# Tuning an antibody Fv against a DUF2283 protein

The target is a DUF2283 domain-containing protein from Pseudomonadota: MNQTYDSSTDSLYLEVRPLPSRRTGEVEEDVFLDLGEDGDPFGYDIKHASEKTELVQRFMRECDHQARSPCAE

The starting binder is an antibody Fv: VH: QVQLQQSGPGLVKPSQTLSLTCGISGDSITSSGVTWNWLRQSPSRGLEWLGRTHSSPSLTNDYAVSMKSRITINPDTSRNQFSLQLNSVTPEDTAVYYCARKAVPEDGSGPAPFDVWGRGTLVTVSS VL: QSVLTQPPSASGTPGQRVTISCSGSSSNIRMAGVNWYQQVPGKPPKLLIYYNKRRSSGVSDRFSGSKSGTSASLAISGLQSEDEADYYCEAFDVFLGESVFGGGTKLTVL

Co-folded model of the target and the binder:
Amino acid sequence: MNQTYDSSTDSLYLEVRPLPSRRTGEVEEDVFLDLGEDGDPFGYDIKHASEKTELVQRFMRECDHQARSPCAE
Amino acid sequence: QVQLQQSGPGLVKPSQTLSLTCGISGDSITSSGVTWNWLRQSPSRGLEWLGRTHSSPSLTNDYAVSMKSRITINPDTSRNQFSLQLNSVTPEDTAVYYCARKAVPEDGSGPAPFDVWGRGTLVTVSS
Amino acid sequence: QSVLTQPPSASGTPGQRVTISCSGSSSNIRMAGVNWYQQVPGKPPKLLIYYNKRRSSGVSDRFSGSKSGTSASLAISGLQSEDEADYYCEAFDVFLGESVFGGGTKLTVL
Repeated sequence: MNQTYDSSTDSLYLEVRPLPSRRTGEVEEDVFLDLGEDGDPFGYDIKHASEKTELVQRFMRECDHQARSPCAE
Repeated sequence: QVQLQQSGPGLVKPSQTLSLTCGISGDSITSSGVTWNWLRQSPSRGLEWLGRTHSSPSLTNDYAVSMKSRITINPDTSRNQFSLQLNSVTPEDTAVYYCARKAVPEDGSGPAPFDVWGRGTLVTVSS
Repeated sequence: QSVLTQPPSASGTPGQRVTISCSGSSSNIRMAGVNWYQQVPGKPPKLLIYYNKRRSSGVSDRFSGSKSGTSASLAISGLQSEDEADYYCEAFDVFLGESVFGGGTKLTVL
């Protein structure tokens, strides 16, 4: 999984699969879902990311326990 | 209306290969936003996703980690169908097998659910 | 063992409201949402609710869904005898790259 942070917008992007985005859905406030052409999630765009460290940390912890793909670097 | 038509033998001997076919009517196996899936259901394991085939953005097959060593799913675009082959079966593979379409909802909301299911095929693995 | 956790059974009387819970994780229910299926004995599962709360076409508004964090709930109001069935939650798990299911809840209408 790849991470990209933009400090100018406080936005974090989590790429869980390397597929082109086709749609955006809202998961919860400030958390947006990108769907692949297969209709399944491939990335997350997290706004105000400095305020959501617990969400990100919990997500990354579960990645380490369940991973099919490498988690954070 | 999309319908899935399952066929294949209901009795397979241990160590042999389970083979099932799912025909598609009312949709195309190459449709974008759609994946074509095999699942199974047993009293001991419940519902399990086994794998899928899909053609967008490119022809791809994905298999459950637990099944990767034994499973093959083959699309047949000319017949508008897809197959399941499960090698080296044991009695633990006894289950009702389903094919199912996973499709992006018309309102575009969220990940694709399993919106169309075949009727199911009971496969018994027994001597 | 199912990845998502559901109670094995639930019950109610006609006219009551019942709920069925589903517990998952950040990699599935929280970040990918949940779907619900009804399975009448002898039949395949039928899509009931998708993406937490959206009703599939033809599904009565007596069925409603919700999600909070890593947990989800299916509610059935005005319970009827034909609601007696098994109910499954399902979500895509973004780390496994697979759909995962609950163990199912057998709903009995008393």

Residues are numbered sequentially along each chain, with no antibody numbering scheme. Binder residues carry a VH or VL label, and unlabelled residues belong to the target.

The site includes an acidic loop, E37 to D40, and strand residues such as R23, L35 and Y44. Alongside runs a helix that presents greasy L55 and F59 among polar R58, E62 and Q66. At the start, VH mainly faces the acidic loop, while VL's CDR-L1 and CDR-L3 cover the helix.

All structures and binding outcomes here are computed predictions, not laboratory measurements. Each variant is compared with the running best, initially the starting Fv.

## 1. VL M31A, F92Y and L96N

Predicted affinity is lower with these three mutations. Originally, VL M31 rests against Y44 and F59, VL F92 against D40 and P41, and VL L96 against Q66 and R68. Shrinking or adding polarity to these side chains may weaken that packing, but the variant has no reliable pose, and no single mutation can be blamed.

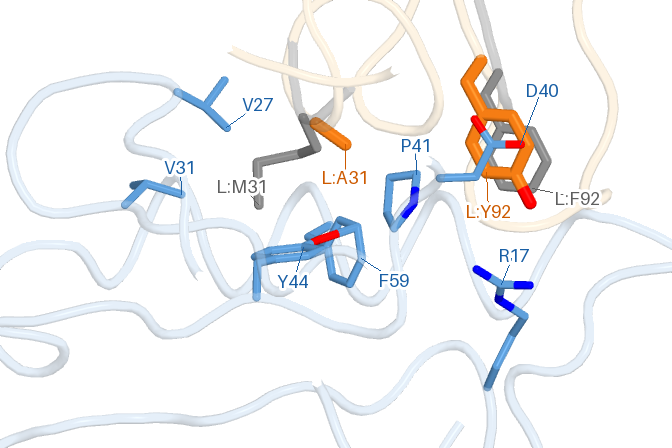
VL M31A and F92Y near D40, P41, Y44 and F59, with old side chains gray, new ones orange and target residues blue. Only one of the repeated predictions is pictured each time, with dashes for its possible hydrogen bonds; only those that persist from model to model count as bonds in the text.

## 2. VH R52M

This mutation is expected to hurt. VH R52, in CDR-H2, forms salt bridges with both D38 and D40, despite lying near the positive R17. The methionine variant cannot be placed with confidence, which suggests that the acidic loop needs a charged partner here.

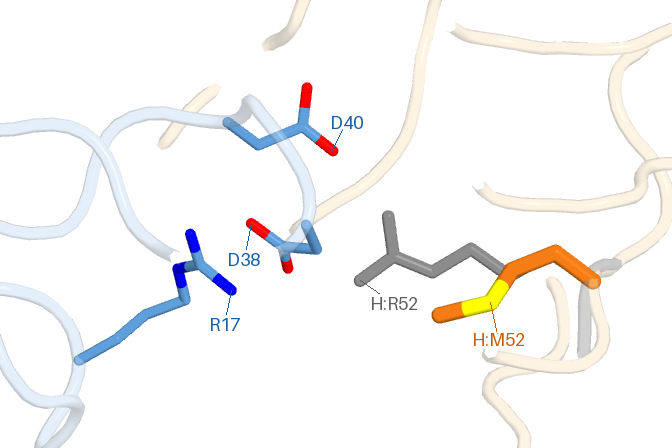
VH R52M laid onto the earlier pose, with R17, D38 and D40.

## 3. VH P111G, VL R30G and VL A32F

Together, these lower predicted affinity. The glycines remove VH P111's packing on L35 and P41, along with VL R30's contacts with E28 and L55. Phenylalanine adds bulk where VL A32 only grazes P41 and Y44. Lost packing and crowding are both plausible, and no dependable pose emerges to distinguish them.

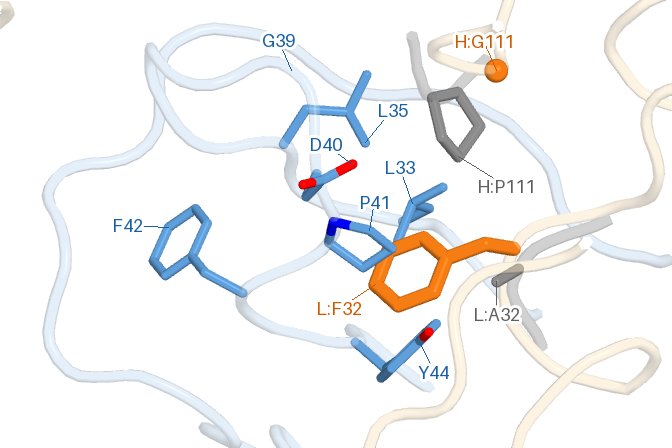
VL A32F and VH P111G laid onto the earlier pose, near L35, P41 and Y44.

## 4. VL S27P

Predicted affinity falls with proline at this CDR-L1 position. The backbone of VL S27 hydrogen-bonds to E62. Proline has no amide hydrogen to donate and also constrains the loop, so it probably disrupts that bond, though the variant's pose is uncertain.

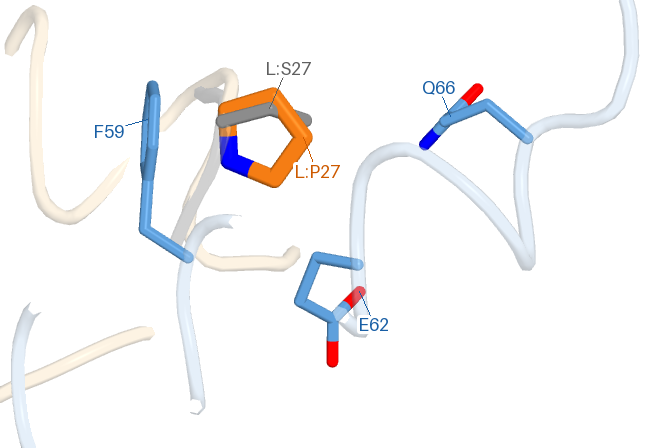
VL S27P beside F59, E62 and Q66.

## 5. VH G33E

The mutation is expected to hurt binding. VH G33, in CDR-H1, just brushes E37, so glutamate would bring a negative charge up to an acidic loop. Repulsion is a reasonable guess, as is lost backbone flexibility, but there is no trustworthy pose to check.

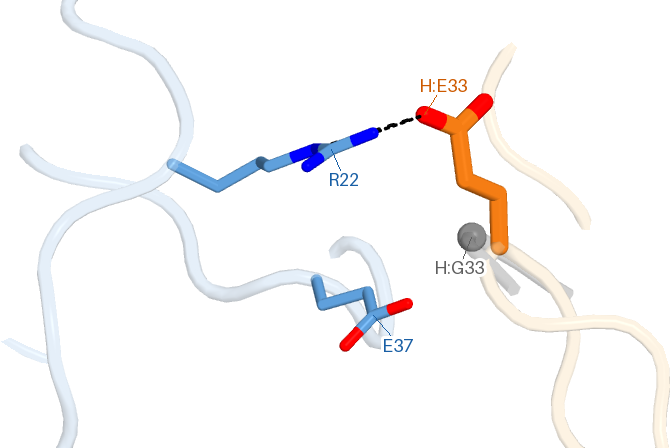
VH G33E near R22 and E37.

## 6. VH S32G, VH V104S and VL R30E

Predicted affinity is much higher, and this variant becomes the running best. VL R30 paired with E28 but sat near the like-charged R58. VL E30 instead forms a salt bridge with R58 and still packs on L55.

In CDR-H3, VH S104 hydrogen-bonds to R23, where valine only packed. VH position 32 has no steady contact before or after. Better matching of both target arginines could explain the gain, although the three mutations are not tested separately.

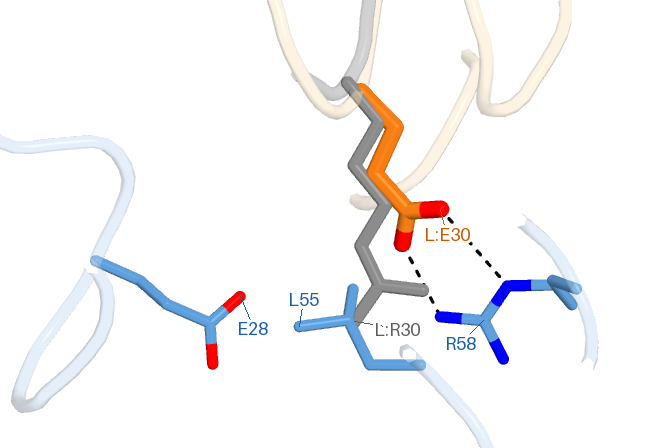
VL R30E with E28, L55 and R58.

## 7. VL F95H

Histidine gives a much lower predicted affinity. VL F95, in CDR-L3, nestles against F59, E62, C63, Q66 and P70, whereas histidine touches only H65. The VH G108 and G110 backbones also lose their hydrogen bonds to R23. A smaller, more polar ring seems unable to hold this patch.

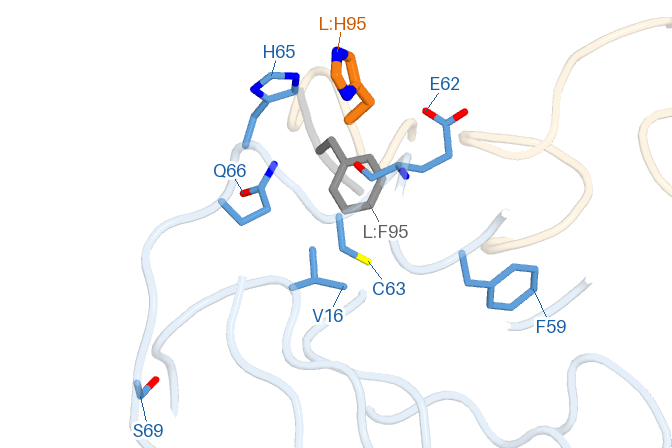
VL F95H among F59, E62, C63, H65 and Q66.

## 8. VL Y51F

Removing this CDR-L2 hydroxyl is expected to hurt. VL Y51 hydrogen-bonds to the backbone of E26, while phenylalanine simply packs on G25 and V27. CDR-H3 also changes its grip: VH S104, G108 and G110 let go of R23, and the glycines bond to T24. The hydroxyl may help keep the binder aligned along this strand.

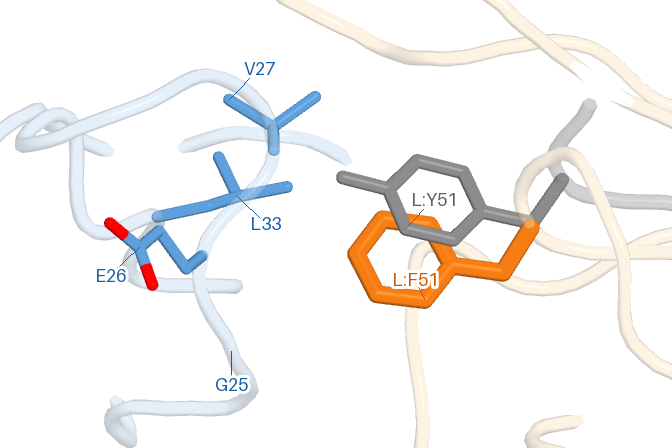
VL Y51F beside G25, E26 and V27.

## 9. VL F95A

Predicted affinity drops sharply. Alanine strips away the ring that lies against F59, C63 and their neighbors, and no convincing pose remains. Taken with the histidine result, this points to a need for a large nonpolar side chain.

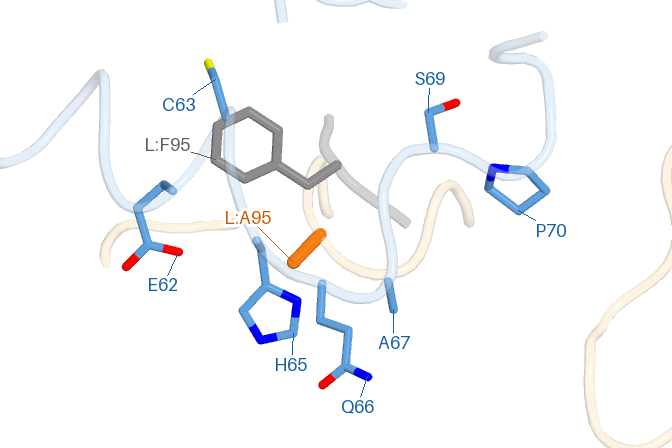
VL F95A near E62, C63, Q66 and P70.

## 10. VL G97Q

This mutation is expected to help, and it joins the running best. VL G97, in CDR-L3, has no lasting target contact. Glutamine reaches R17, packing against it and forming a hydrogen bond, which suits a neutral amide beside an arginine. That gain apparently outweighs VL F95's lost contact with P70.

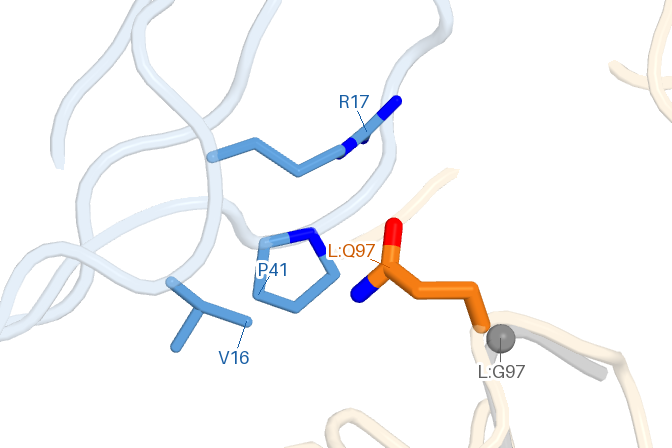
VL G97Q with V16, R17 and P41.

## 11. VH R52Y, VL F92E and VL F95L

The combination has a far lower predicted affinity. It removes VH R52's salt bridges to D38 and D40, puts an acid where VL F92 packed on D40 and P41, and takes the aromatic ring from VL F95. Any of these could contribute. With no reliable pose and three changes at once, leucine cannot be judged alone.

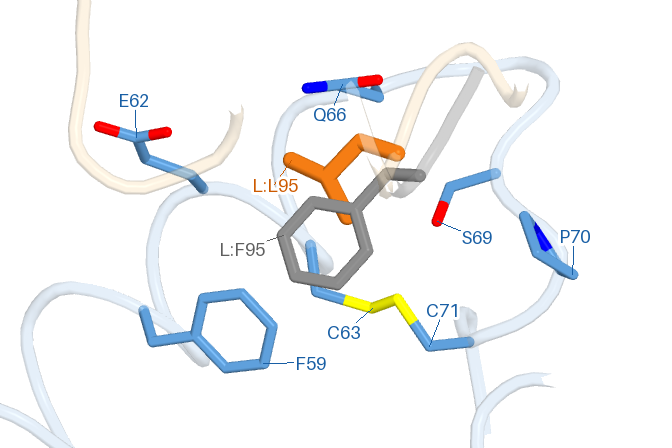
VL F95L laid onto the earlier pose, among F59, E62, C63 and Q66.

## 12. VH G108W

Tryptophan here is expected to hurt badly. The VH G108 backbone hydrogen-bonds to R23, while the new ring packs on V27 instead. Further along CDR-H3, VH P111 loses its packing on L35 and VH A112 its packing on G39. The bulk probably displaces the loop, and new contacts elsewhere, including a salt bridge from VH D62 to R17, do not compensate.

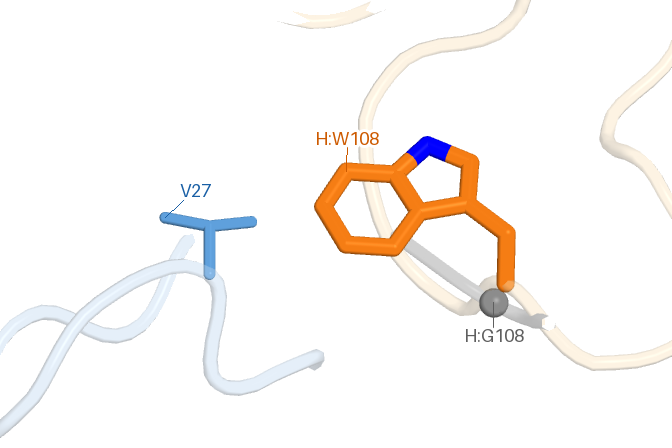
VH G108W near V27, with the old binder laid onto the new pose.

## 13. VH A112Y, VL E30Y and VL D93Q

Predicted affinity is lower for this trio. All three residues add packing: VH Y112 on D38, VL Y30 on V27, E28 and F59, and VL Q93 on Q66. VL Y30 also hydrogen-bonds to E28. However, the salt bridge to R58 disappears, as does VH S104's bond to R23. Those polar pairings may be worth more than the added surface, though the mutations' effects cannot be separated.

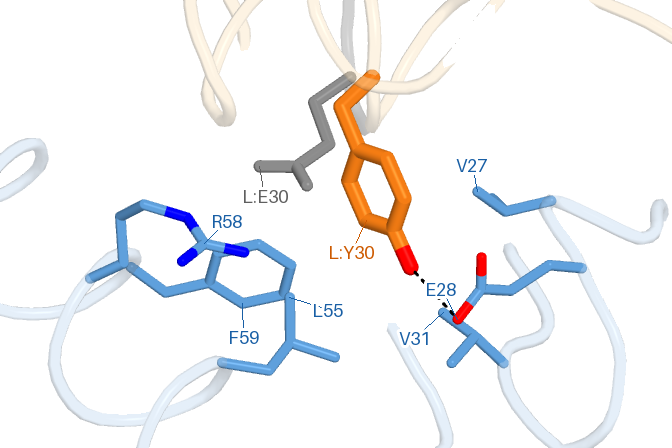
VL E30Y among V27, E28, L55, R58 and F59.

## 14. VL D93G

Glycine raises predicted affinity, and the mutation is carried forward. VL D93, in CDR-L3, only skims Q66, and glycine makes no steady contact, so the benefit looks indirect. VL S27 now packs on F59 and E62, and VL Q97 bonds to the P41 backbone, while VL V94 leaves P41. Added flexibility or the removal of a charge may let the loops settle.

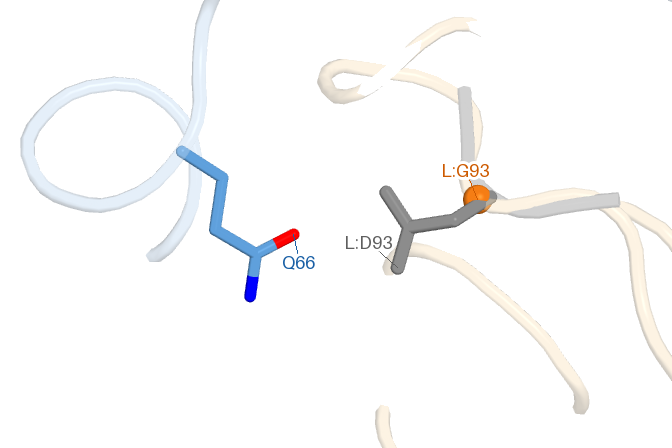
VL D93G next to Q66.

## 15. VL Y51M

Methionine is expected to hurt. It packs on V27 but, like phenylalanine, lacks tyrosine's hydrogen bond to the E26 backbone. VL E30 also slips off L55, and a new salt bridge from VL K67 to E28 is not enough to offset the losses. Both substitutions suggest that the hydroxyl matters.

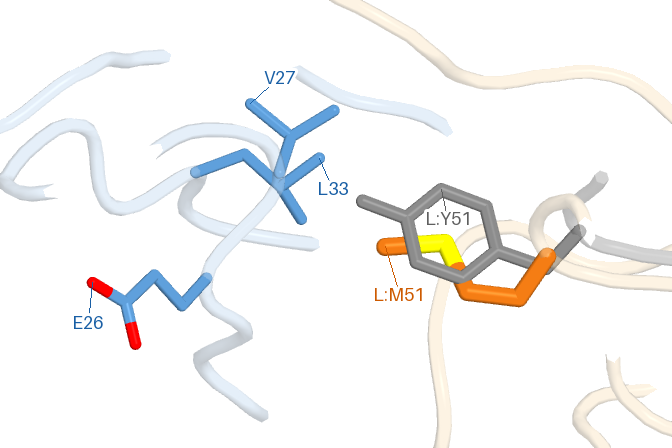
VL Y51M beside E26, V27 and L33.

## 16. VH G110K, VH P111E and VL E30F

Predicted affinity is much lower, and the pose becomes uncertain. Lysine puts a positive charge where the VH G110 backbone bonds to R23. Glutamate replaces VH P111, which sits on the nonpolar L33, L35 and P41, and phenylalanine cannot keep VL E30's salt bridge to R58. Each looks like a chemical mismatch, but their shares of the loss are unknown.

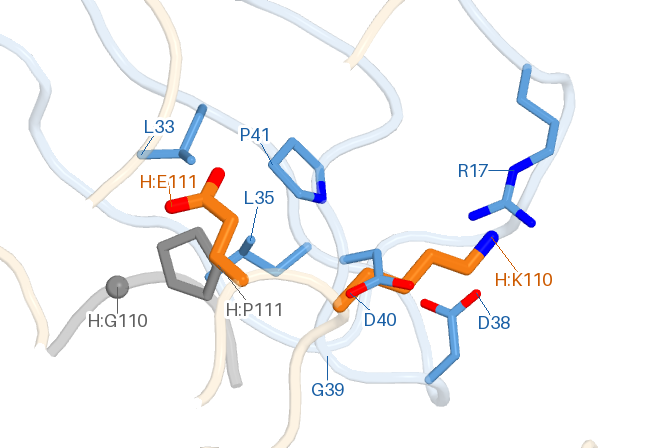
VH P111E and G110K laid onto the earlier pose, near L33, L35, D40 and P41.

## 17. VL S26W

This CDR-L1 mutation is expected to hurt greatly. VL S26 hydrogen-bonds to the F59 backbone and, through its own backbone, to E62. Tryptophan packs on R58, F59 and E62 but makes neither bond, and VL S25 loses its bond to E62 too. The ring likely keeps the loop from fitting closely against the helix.

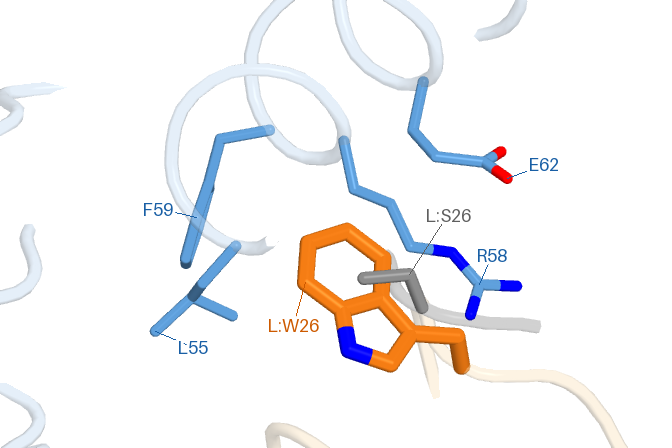
VL S26W against R58, F59 and E62.

## The final design

Variant 14 is the best overall, with a confidently modelled interface and much higher predicted affinity than the start. It carries VH S32G and V104S, plus VL R30E, D93G and G97Q.

Its sequence is: VH: QVQLQQSGPGLVKPSQTLSLTCGISGDSITSGGVTWNWLRQSPSRGLEWLGRTHSSPSLTNDYAVSMKSRITINPDTSRNQFSLQLNSVTPEDTAVYYCARKASPEDGSGPAPFDVWGRGTLVTVSS VL: QSVLTQPPSASGTPGQRVTISCSGSSSNIEMAGVNWYQQVPGKPPKLLIYYNKRRSSGVSDRFSGSKSGTSASLAISGLQSEDEADYYCEAFGVFLQESVFGGGTKLTVL

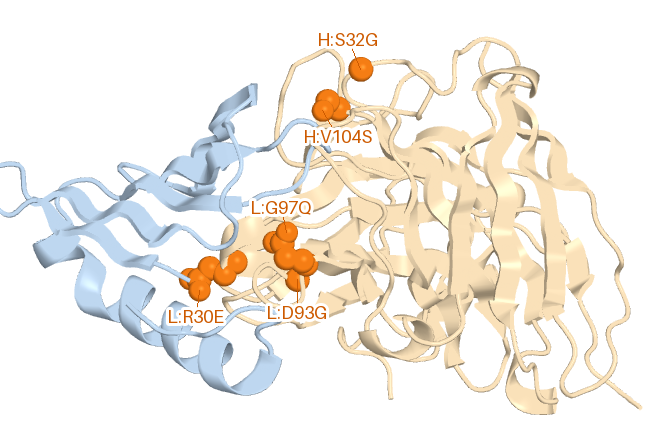
The final complex, with the target pale blue, the binder pale orange and side chains that differ from the start as orange spheres.

## What this target wants

The predictions favor a large nonpolar ring at VL F95, against F59 and C63, and a positive charge at VH R52, facing D38 and D40. They also favor the hydroxyl of VL Y51 for the E26 backbone, and a close, hydrogen-bonded fit of VL S26 and S27 to E62. VL M31, VL F92 and VH P111 supply further packing, though they are only mutated in combinations.

The target's arginines appear to prefer acidic or neutral polar partners: VL Q97 for R17 and, on evidence from a combined variant, VL E30 for R58 and VH S104 for R23. Glycine suits VL 93 and VH 108.

The predictions argue against an acid at VH 33 beside E37, proline at VL 27, and tryptophan at VL 26 or VH 108. On this surface, extra packing repeatedly fails to make up for a lost hydrogen bond or salt bridge.